The target was a MazF family transcriptional regulator from candidate division MSBL1.

Target sequence: MPYTRGEVVWGPEPFKSVVRPRPWVVLSNEKHPFHGEEYLAATLTTTKRKEVIEIKEEHWIEGGAPKKSYVAPWVIITLKHGDIQEKIGKLKLDFLEKVVEDLKSYISRKND

Starting binder sequence: MSEAERLLELLRRSGDPADFLEHYERFWDAADAEGVSDEEEERYAELVNEALREMLERARRRERAQ

A model of the two together, with the target as the first chain:
Amino acid sequence: MPYTRGEVVWGPEPFKSVVRPRPWVVLSNEKHPFHGEEYLAATLTTTKRKEVIEIKEEHWIEGGAPKKSYVAPWVIITLKHGDIQEKIGKLKLDFLEKVVEDLKSYISRKND
Amino acid sequence: MSEAERLLELLRRSGDPADFLEHYERFWDAADAEGVSDEEEERYAELVNEALREMLERARRRERAQ
Repeated sequence: MPYTRGEVVWGPEPFKSVVRPRPWVVLSNEKHPFHGEEYLAATLTTTKRKEVIEIKEEHWIEGGAPKKSYVAPWVIITLKHGDIQEKIGKLKLDFLEKVVEDLKSYISRKND
Repeated sequence: MSEAERLLELLRRSGDPADFLEHYERFWDAADAEGVSDEEEERYAELVNEALREMLERARRRERAQ
């Protein structure tokens, strides 16, 4: 069954010579042209950095919040369904609207 | 016991996803600071995945028991 928007999954980080697993939140929905095979996802981190979005306890539907948990909205990848190992939680969709707004601000050109 | 090995043991003992997620980045930071080989890093990635699966099994058992 396809992963759904808001699910937090354990999957690979593609940026290193040795693949390390880490948590990702699925942002894409069934309109993705390869939905069920591929997903757009943003990374979760416990490291506070400039422009991360804090995940509070009330934002979790399933799983749990670390004491300090964030989404980095500019760290976006395509995850392949076969590379996702585990579902580890789910975030509320209204929280994800904040993530998408910030992501759009990095790639959208207003007033051009 | 190295710092990476100590942090791996904390991951293995975690009781839920929040506890696990609290420490996994620190584990990788320690492994990087120790300069582990690619082979050691691959082994660590396998052990981290195993620890996650074991934690999820424990959490599911708790939920079914309630």

Nothing was tested at the bench, and all structures and effects on binding described here are a model's predictions.

The first design, Y24N/D32P, ranked far lower than its parent, the starting binder, and could not be placed reliably on the target. Both edits fell in binder helix 2. Y24 had rested against target W10, R22 and P23 and hydrogen-bonded to R22 and the L44 backbone, while binder D32 had formed a salt bridge with target R20. Asparagine offers much less surface than tyrosine, and proline both removes the charge and tends to break a helix, so either edit could have been responsible.

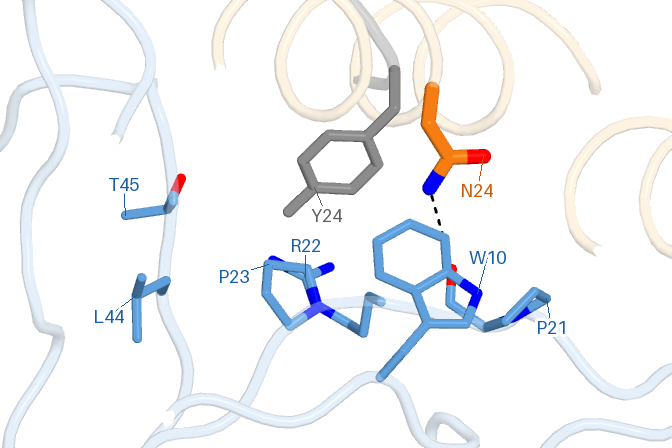
Y24N near target W10, R22, P23 and L44, with the old side chain in gray, the new one in orange and target residues in blue. Only one of the repeated predictions is pictured each time, with dashes for its possible hydrogen bonds; the text goes by what most predictions agree on, which may be fewer bonds.

F20Y/E42S also ranked far lower, with no dependable binding geometry. In the parent, F20 of helix 2 lay against target W10, and E42 of helix 3 against target loop residue V18. The added hydroxyl may have been hard to accommodate beside the tryptophan, and serine may have been too short to reach the valine.

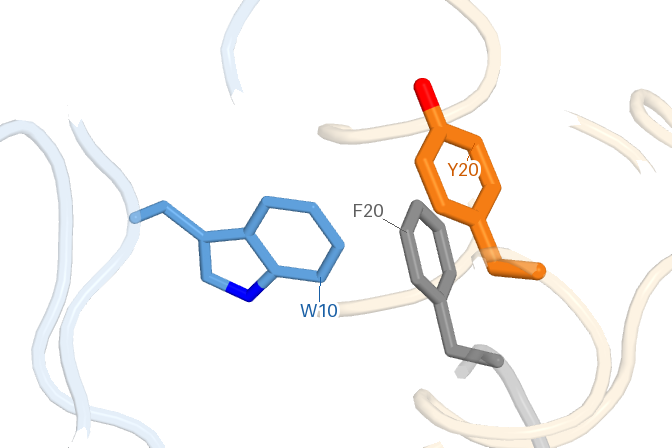
F20Y beside target W10.

With P17H/E25Q, the design fell far below the parent and its placement became uncertain. Binder P17 had only grazed target G64 and I88. Binder E25, in helix 2, had formed a salt bridge with target R22 and hydrogen bonds to the side chains and backbone of the T45–T47 stretch. Glutamine keeps the shape of glutamate but not its charge, a plausible cause, although the histidine may also have contributed.

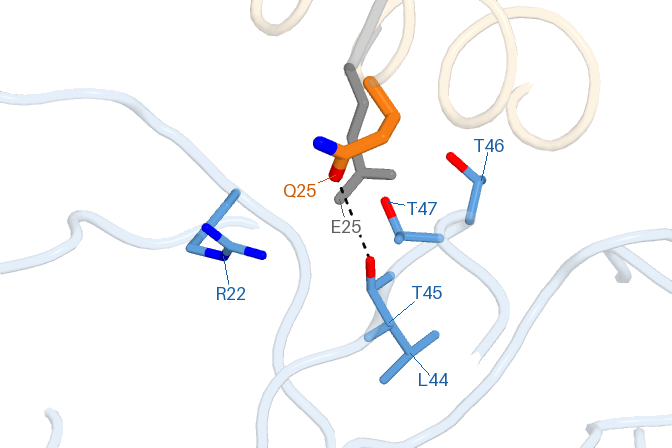
E25Q with target R22, T45, T46 and T47.

The design F20W/E42D/L56F ranked far lower, and the model found no convincing arrangement for it. It enlarged the binder ring facing target W10, shortened the acid beside target V18, and put a ring in helix 3 where leucine had met target E86 and I88. Crowding was one possible explanation, but the edits could not be separated.

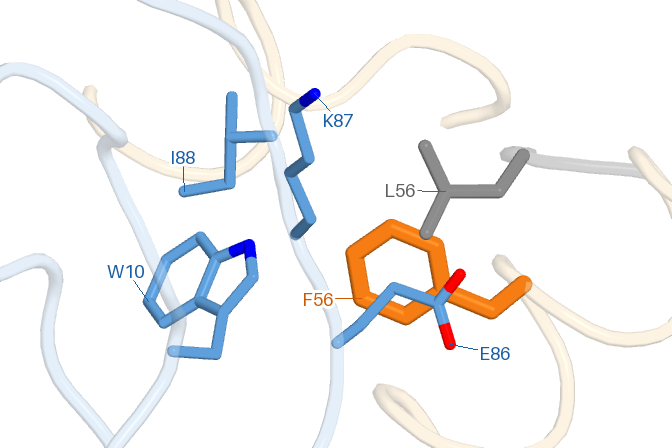
L56F near target W10, E86, K87 and I88.

L52F/E54G, both in helix 3, ranked about level with the parent and was not kept. F52 covered the same target strand residues as the leucine had, W10, E86 and I88, so this patch appeared to have room for a ring. Position 54 made no lasting contact with either side chain. Elsewhere, binder Y24 traded its hydrogen bonds to target R22 and L44 for one to the P21 backbone, and target I88 met binder P17 instead of L21.

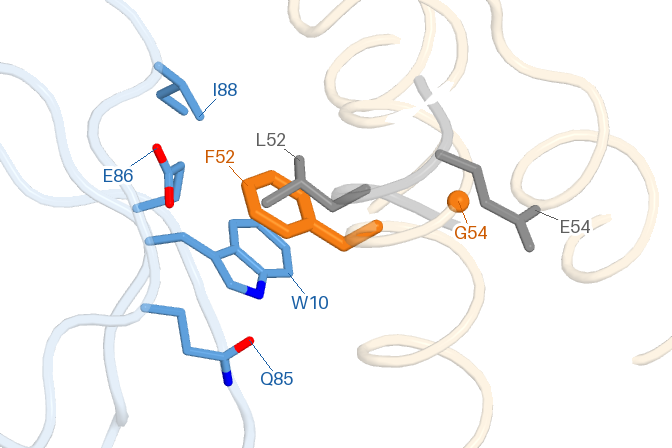
L52F and E54G, shown with target W10, Q85, E86 and I88.

Y24F/L52F ranked higher and became the parent. Binder F24 gave up the tyrosine's hydrogen bonds but stayed against target W10, R22 and P23, which suggested that the ring mattered more than the hydroxyl. Binder F52 lay against target W10 and I88, while binder R53 and L56 loosened from target E86 and I88, respectively. The level result with L52F/E54G pointed toward Y24F as the useful edit, but the glycine could have masked a benefit from F52.

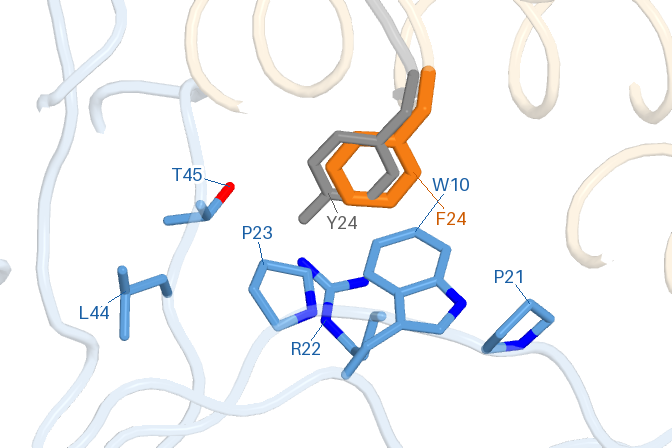
Y24F among target W10, R22, P23 and L44.

A18D/E25D/R62K ranked far lower than this new parent. In helix 2, D18 hydrogen-bonded to the backbone of target A65 and lay along A65 and P66, where alanine had touched G64. Binder D25 kept the salt bridge to target R22 and the hydrogen bonds to T45 and T46, but no longer nestled against T45. Position 62 remained out of steady contact. The shorter acid may have fitted less well, though these modest changes did not explain so large a drop.

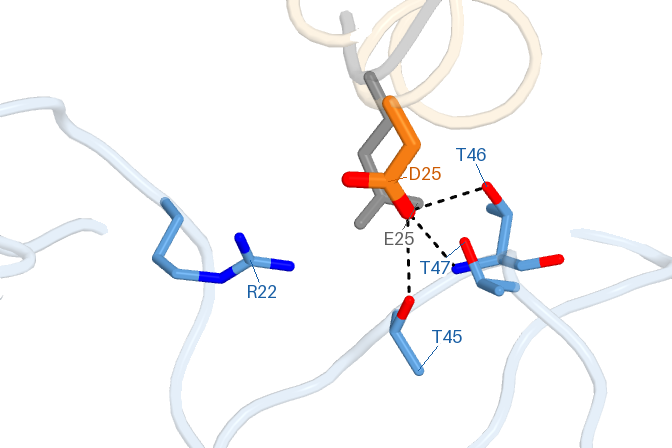
E25D facing target R22, T45, T46 and T47.

W28D/L56N ranked far lower too, and its position on the target was unresolved. Binder W28, in helix 2, had lain against target R20, and binder L56 against target E86. Large nonpolar side chains can cover the hydrocarbon portions of such charged residues. The small polar replacements probably could not, even though aspartate complements arginine in charge.

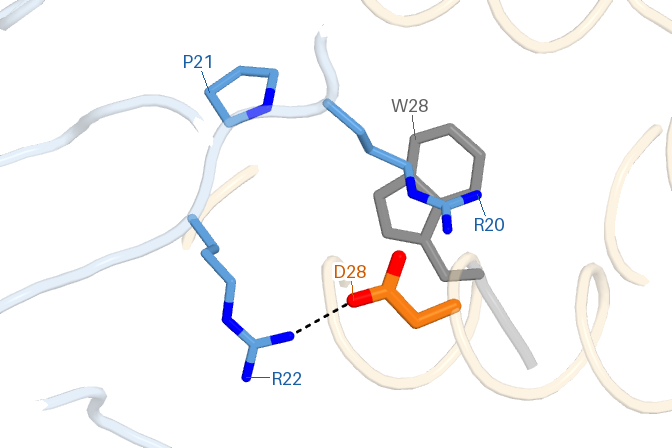
W28D beside target R20, P21 and R22.

For F20H/E25S/R60L the rank was far lower, and no reliable complex emerged. Histidine put a smaller, more polar ring where binder F20 had met target W10. Serine lacked the reach and charge that E25 had offered target R22 and the threonines, and leucine could not reproduce the salt bridge from R60, in helix 3, to target E86. Any of these losses might have mattered.

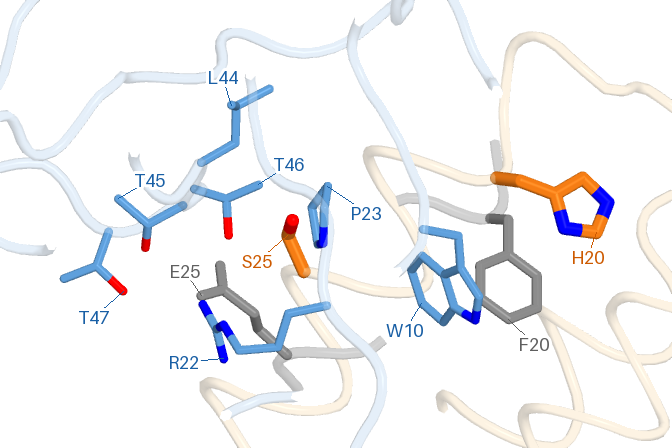
E25S and F20H with target W10, R22, T45, T46 and T47.

A18D/L21F/R53F ranked higher, and all three edits were carried forward. Binder D18 hydrogen-bonded to the backbone of target loop residue K67. In helix 2, F21 kept the leucine's contacts with target P23 and P66 and extended to W10 and A65. In helix 3, F53 lay across target W10, Q85 and E86, where arginine had merely brushed Q85. Binder F24 lost contact with target P23, and binder N49 its hydrogen bond to target Q85. Fuller aromatic enclosure of the tryptophan was a plausible source of the gain, but no edit was isolated. The result also made A18D a less likely cause of the earlier drop with A18D/E25D/R62K.

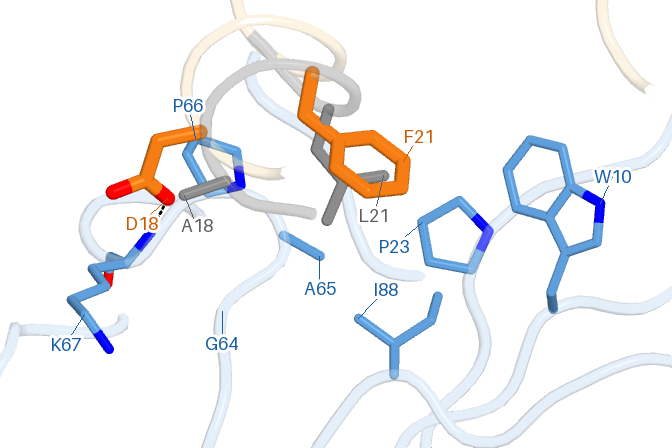
L21F and A18D near target W10, P23, A65, P66 and K67.

Against that parent, F24V/E25Q ranked far lower. Binder V24 fell out of contact where the ring had met target W10 and R22. Binder Q25 only skimmed target R22 and T45–T47, without the glutamate's salt bridge and hydrogen bonds, and binder F53 also left target W10. The interface thus seemed to loosen at both its aromatic and its polar site.

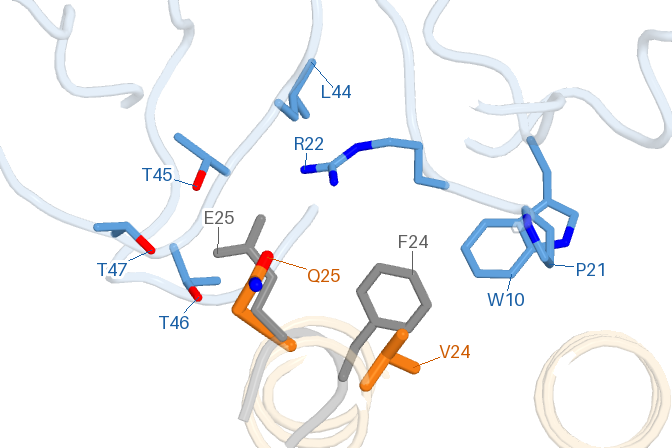
E25Q and F24V with target W10, R22, T45, T46 and T47.

F24Y/E41R ranked lower. The restored tyrosine hydrogen-bonded to the backbone of target P21 and stayed against R22, but lost W10. In helix 3, R41 still touched target V18 but replaced a salt bridge to target R20 with a like charge. Binder E25 also lost part of its hold on the threonines. Charge repulsion, a displaced ring or both could have accounted for the decline.

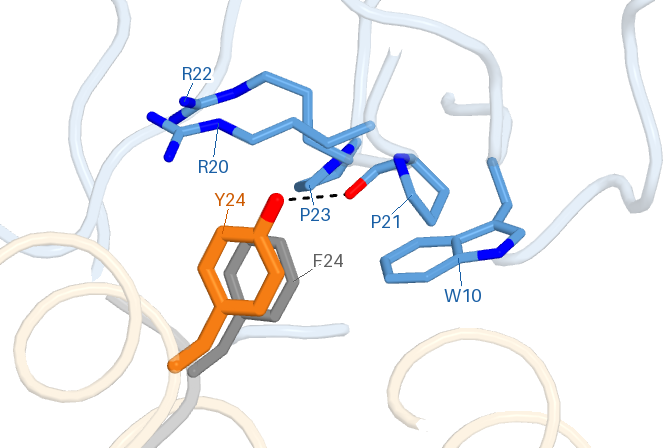
F24Y among target W10, R20, P21, R22 and P23.

The pair F24V/A45I ranked far lower. Valine at binder position 24 again made no sustained contact. In helix 3, I45 pressed against target V18, R20 and P21, where alanine had made only glancing contact. Binder E25 lost its hydrogen bond to target T45, and binder D32 a salt bridge to target K16. The missing ring was a likely cause, since both valine designs fared poorly, and the effect of isoleucine alone remained unknown.

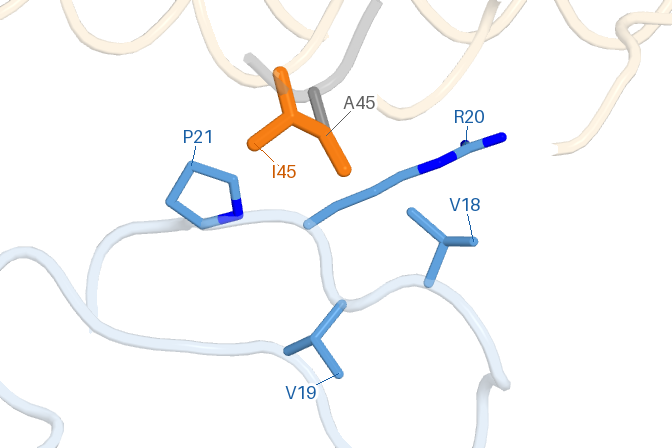
A45I next to target V18, V19, R20 and P21.

F21N/E25H dropped far below the parent and yielded no trustworthy placement. Asparagine was small and polar for the largely nonpolar surface of target W10, P23, A65 and P66 that binder F21 had covered. Histidine at binder position 25 lacked the negative charge that had paired with target R22. Both changes were plausibly harmful.

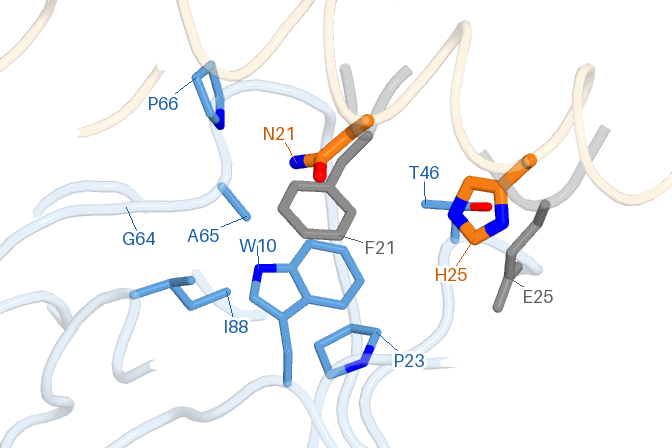
F21N and E25H near target W10, P23, T46, A65 and P66.

D18T/F20I/E25Y likewise ranked far lower, with the binder's location in doubt. These helix 2 edits replaced the aspartate bonded to the target K67 backbone, exchanged a flat ring beside target W10 for a branched chain, and put a bulky neutral residue where glutamate had met target R22 and the threonines. Their separate costs could not be judged.

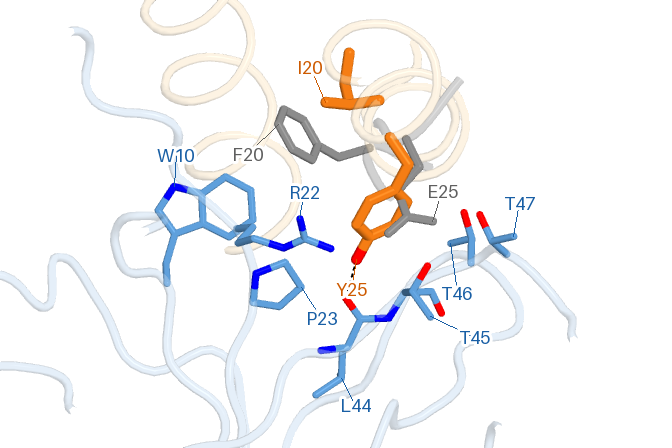
E25Y and F20I with target W10, R22, T45, T46 and T47.

Although chemically conservative, F20Y/D32E ranked far lower. Binder Y20 still touched target W10, but E32 formed neither of the aspartate's salt bridges to target K16 and R20, and binder E25 lost several interactions with T45–T47. Side-chain length may therefore have mattered at position 32. However, F20Y had also appeared in an earlier low-ranking design, so the hydroxyl remained a suspect.

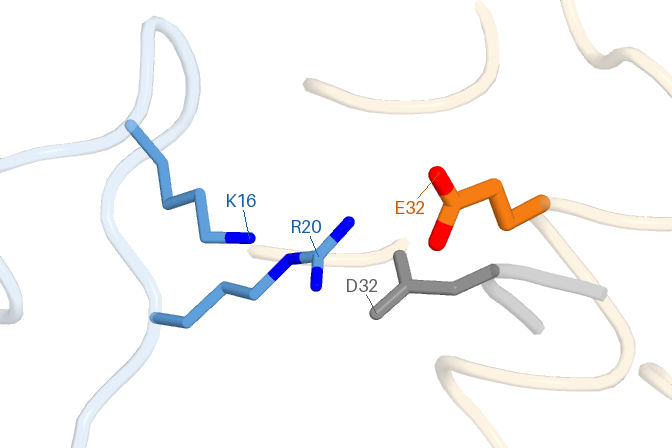
D32E beside target K16 and R20.

D18L/F52V ranked far lower and did not settle convincingly on the target. Leucine could not supply the side-chain hydrogen bond from binder D18 to the target K67 backbone. Valine probably covered less of target W10 and I88 than either phenylalanine or the original leucine had at binder position 52.

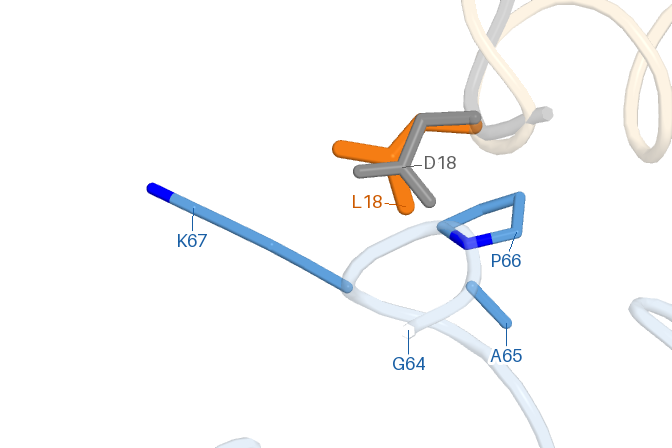
D18L by the target loop of G64, A65, P66 and K67.

The best design overall carried A18D/L21F/Y24F/L52F/R53F. It ranked far higher than the starting binder, and its interface was predicted with confidence.

Final binder sequence: MSEAERLLELLRRSGDPDDFFEHFERFWDAADAEGVSDEEEERYAELVNEAFFEMLERARRRERAQ

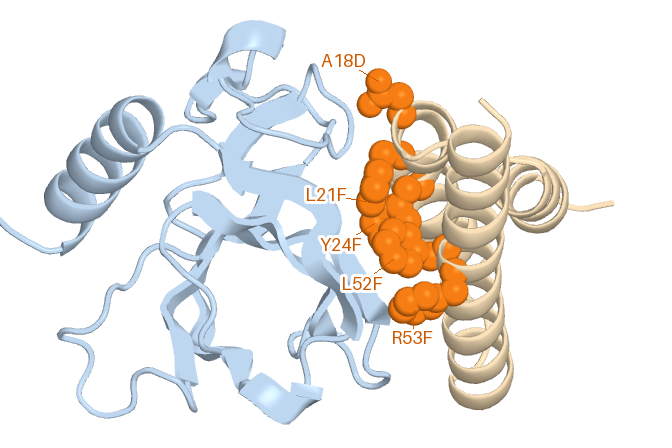
The final complex, with the target in pale blue, the binder in pale orange and side chains that differ from the start as orange spheres.

Overall, the predictions favored an aromatic cluster around target W10, built from phenylalanines at binder positions 20, 21 and 24 in helix 2 and 52 and 53 in helix 3, and spreading onto target P23, P66 and I88. Beside it they favored glutamate at binder position 25, paired with target R22 and hydrogen-bonded to the T45–T47 stretch. Target R20 was best served by binder W28 and the acids D32 and E41. Around the edges, the favored design had D18 at the target K67 backbone, D38 and E42 at target V18, N49 hydrogen-bonded to target W10, and L56 and R60 at target E86, though D38 and N49 were never varied.

The predictions disfavored designs that replaced binder E25 or F20, even with close analogues, that put small or polar residues in place of the interface rings, or that altered the acids facing target R20. Because every design combined edits, these preferences were firmest where they recurred, at binder positions 20, 24 and 25.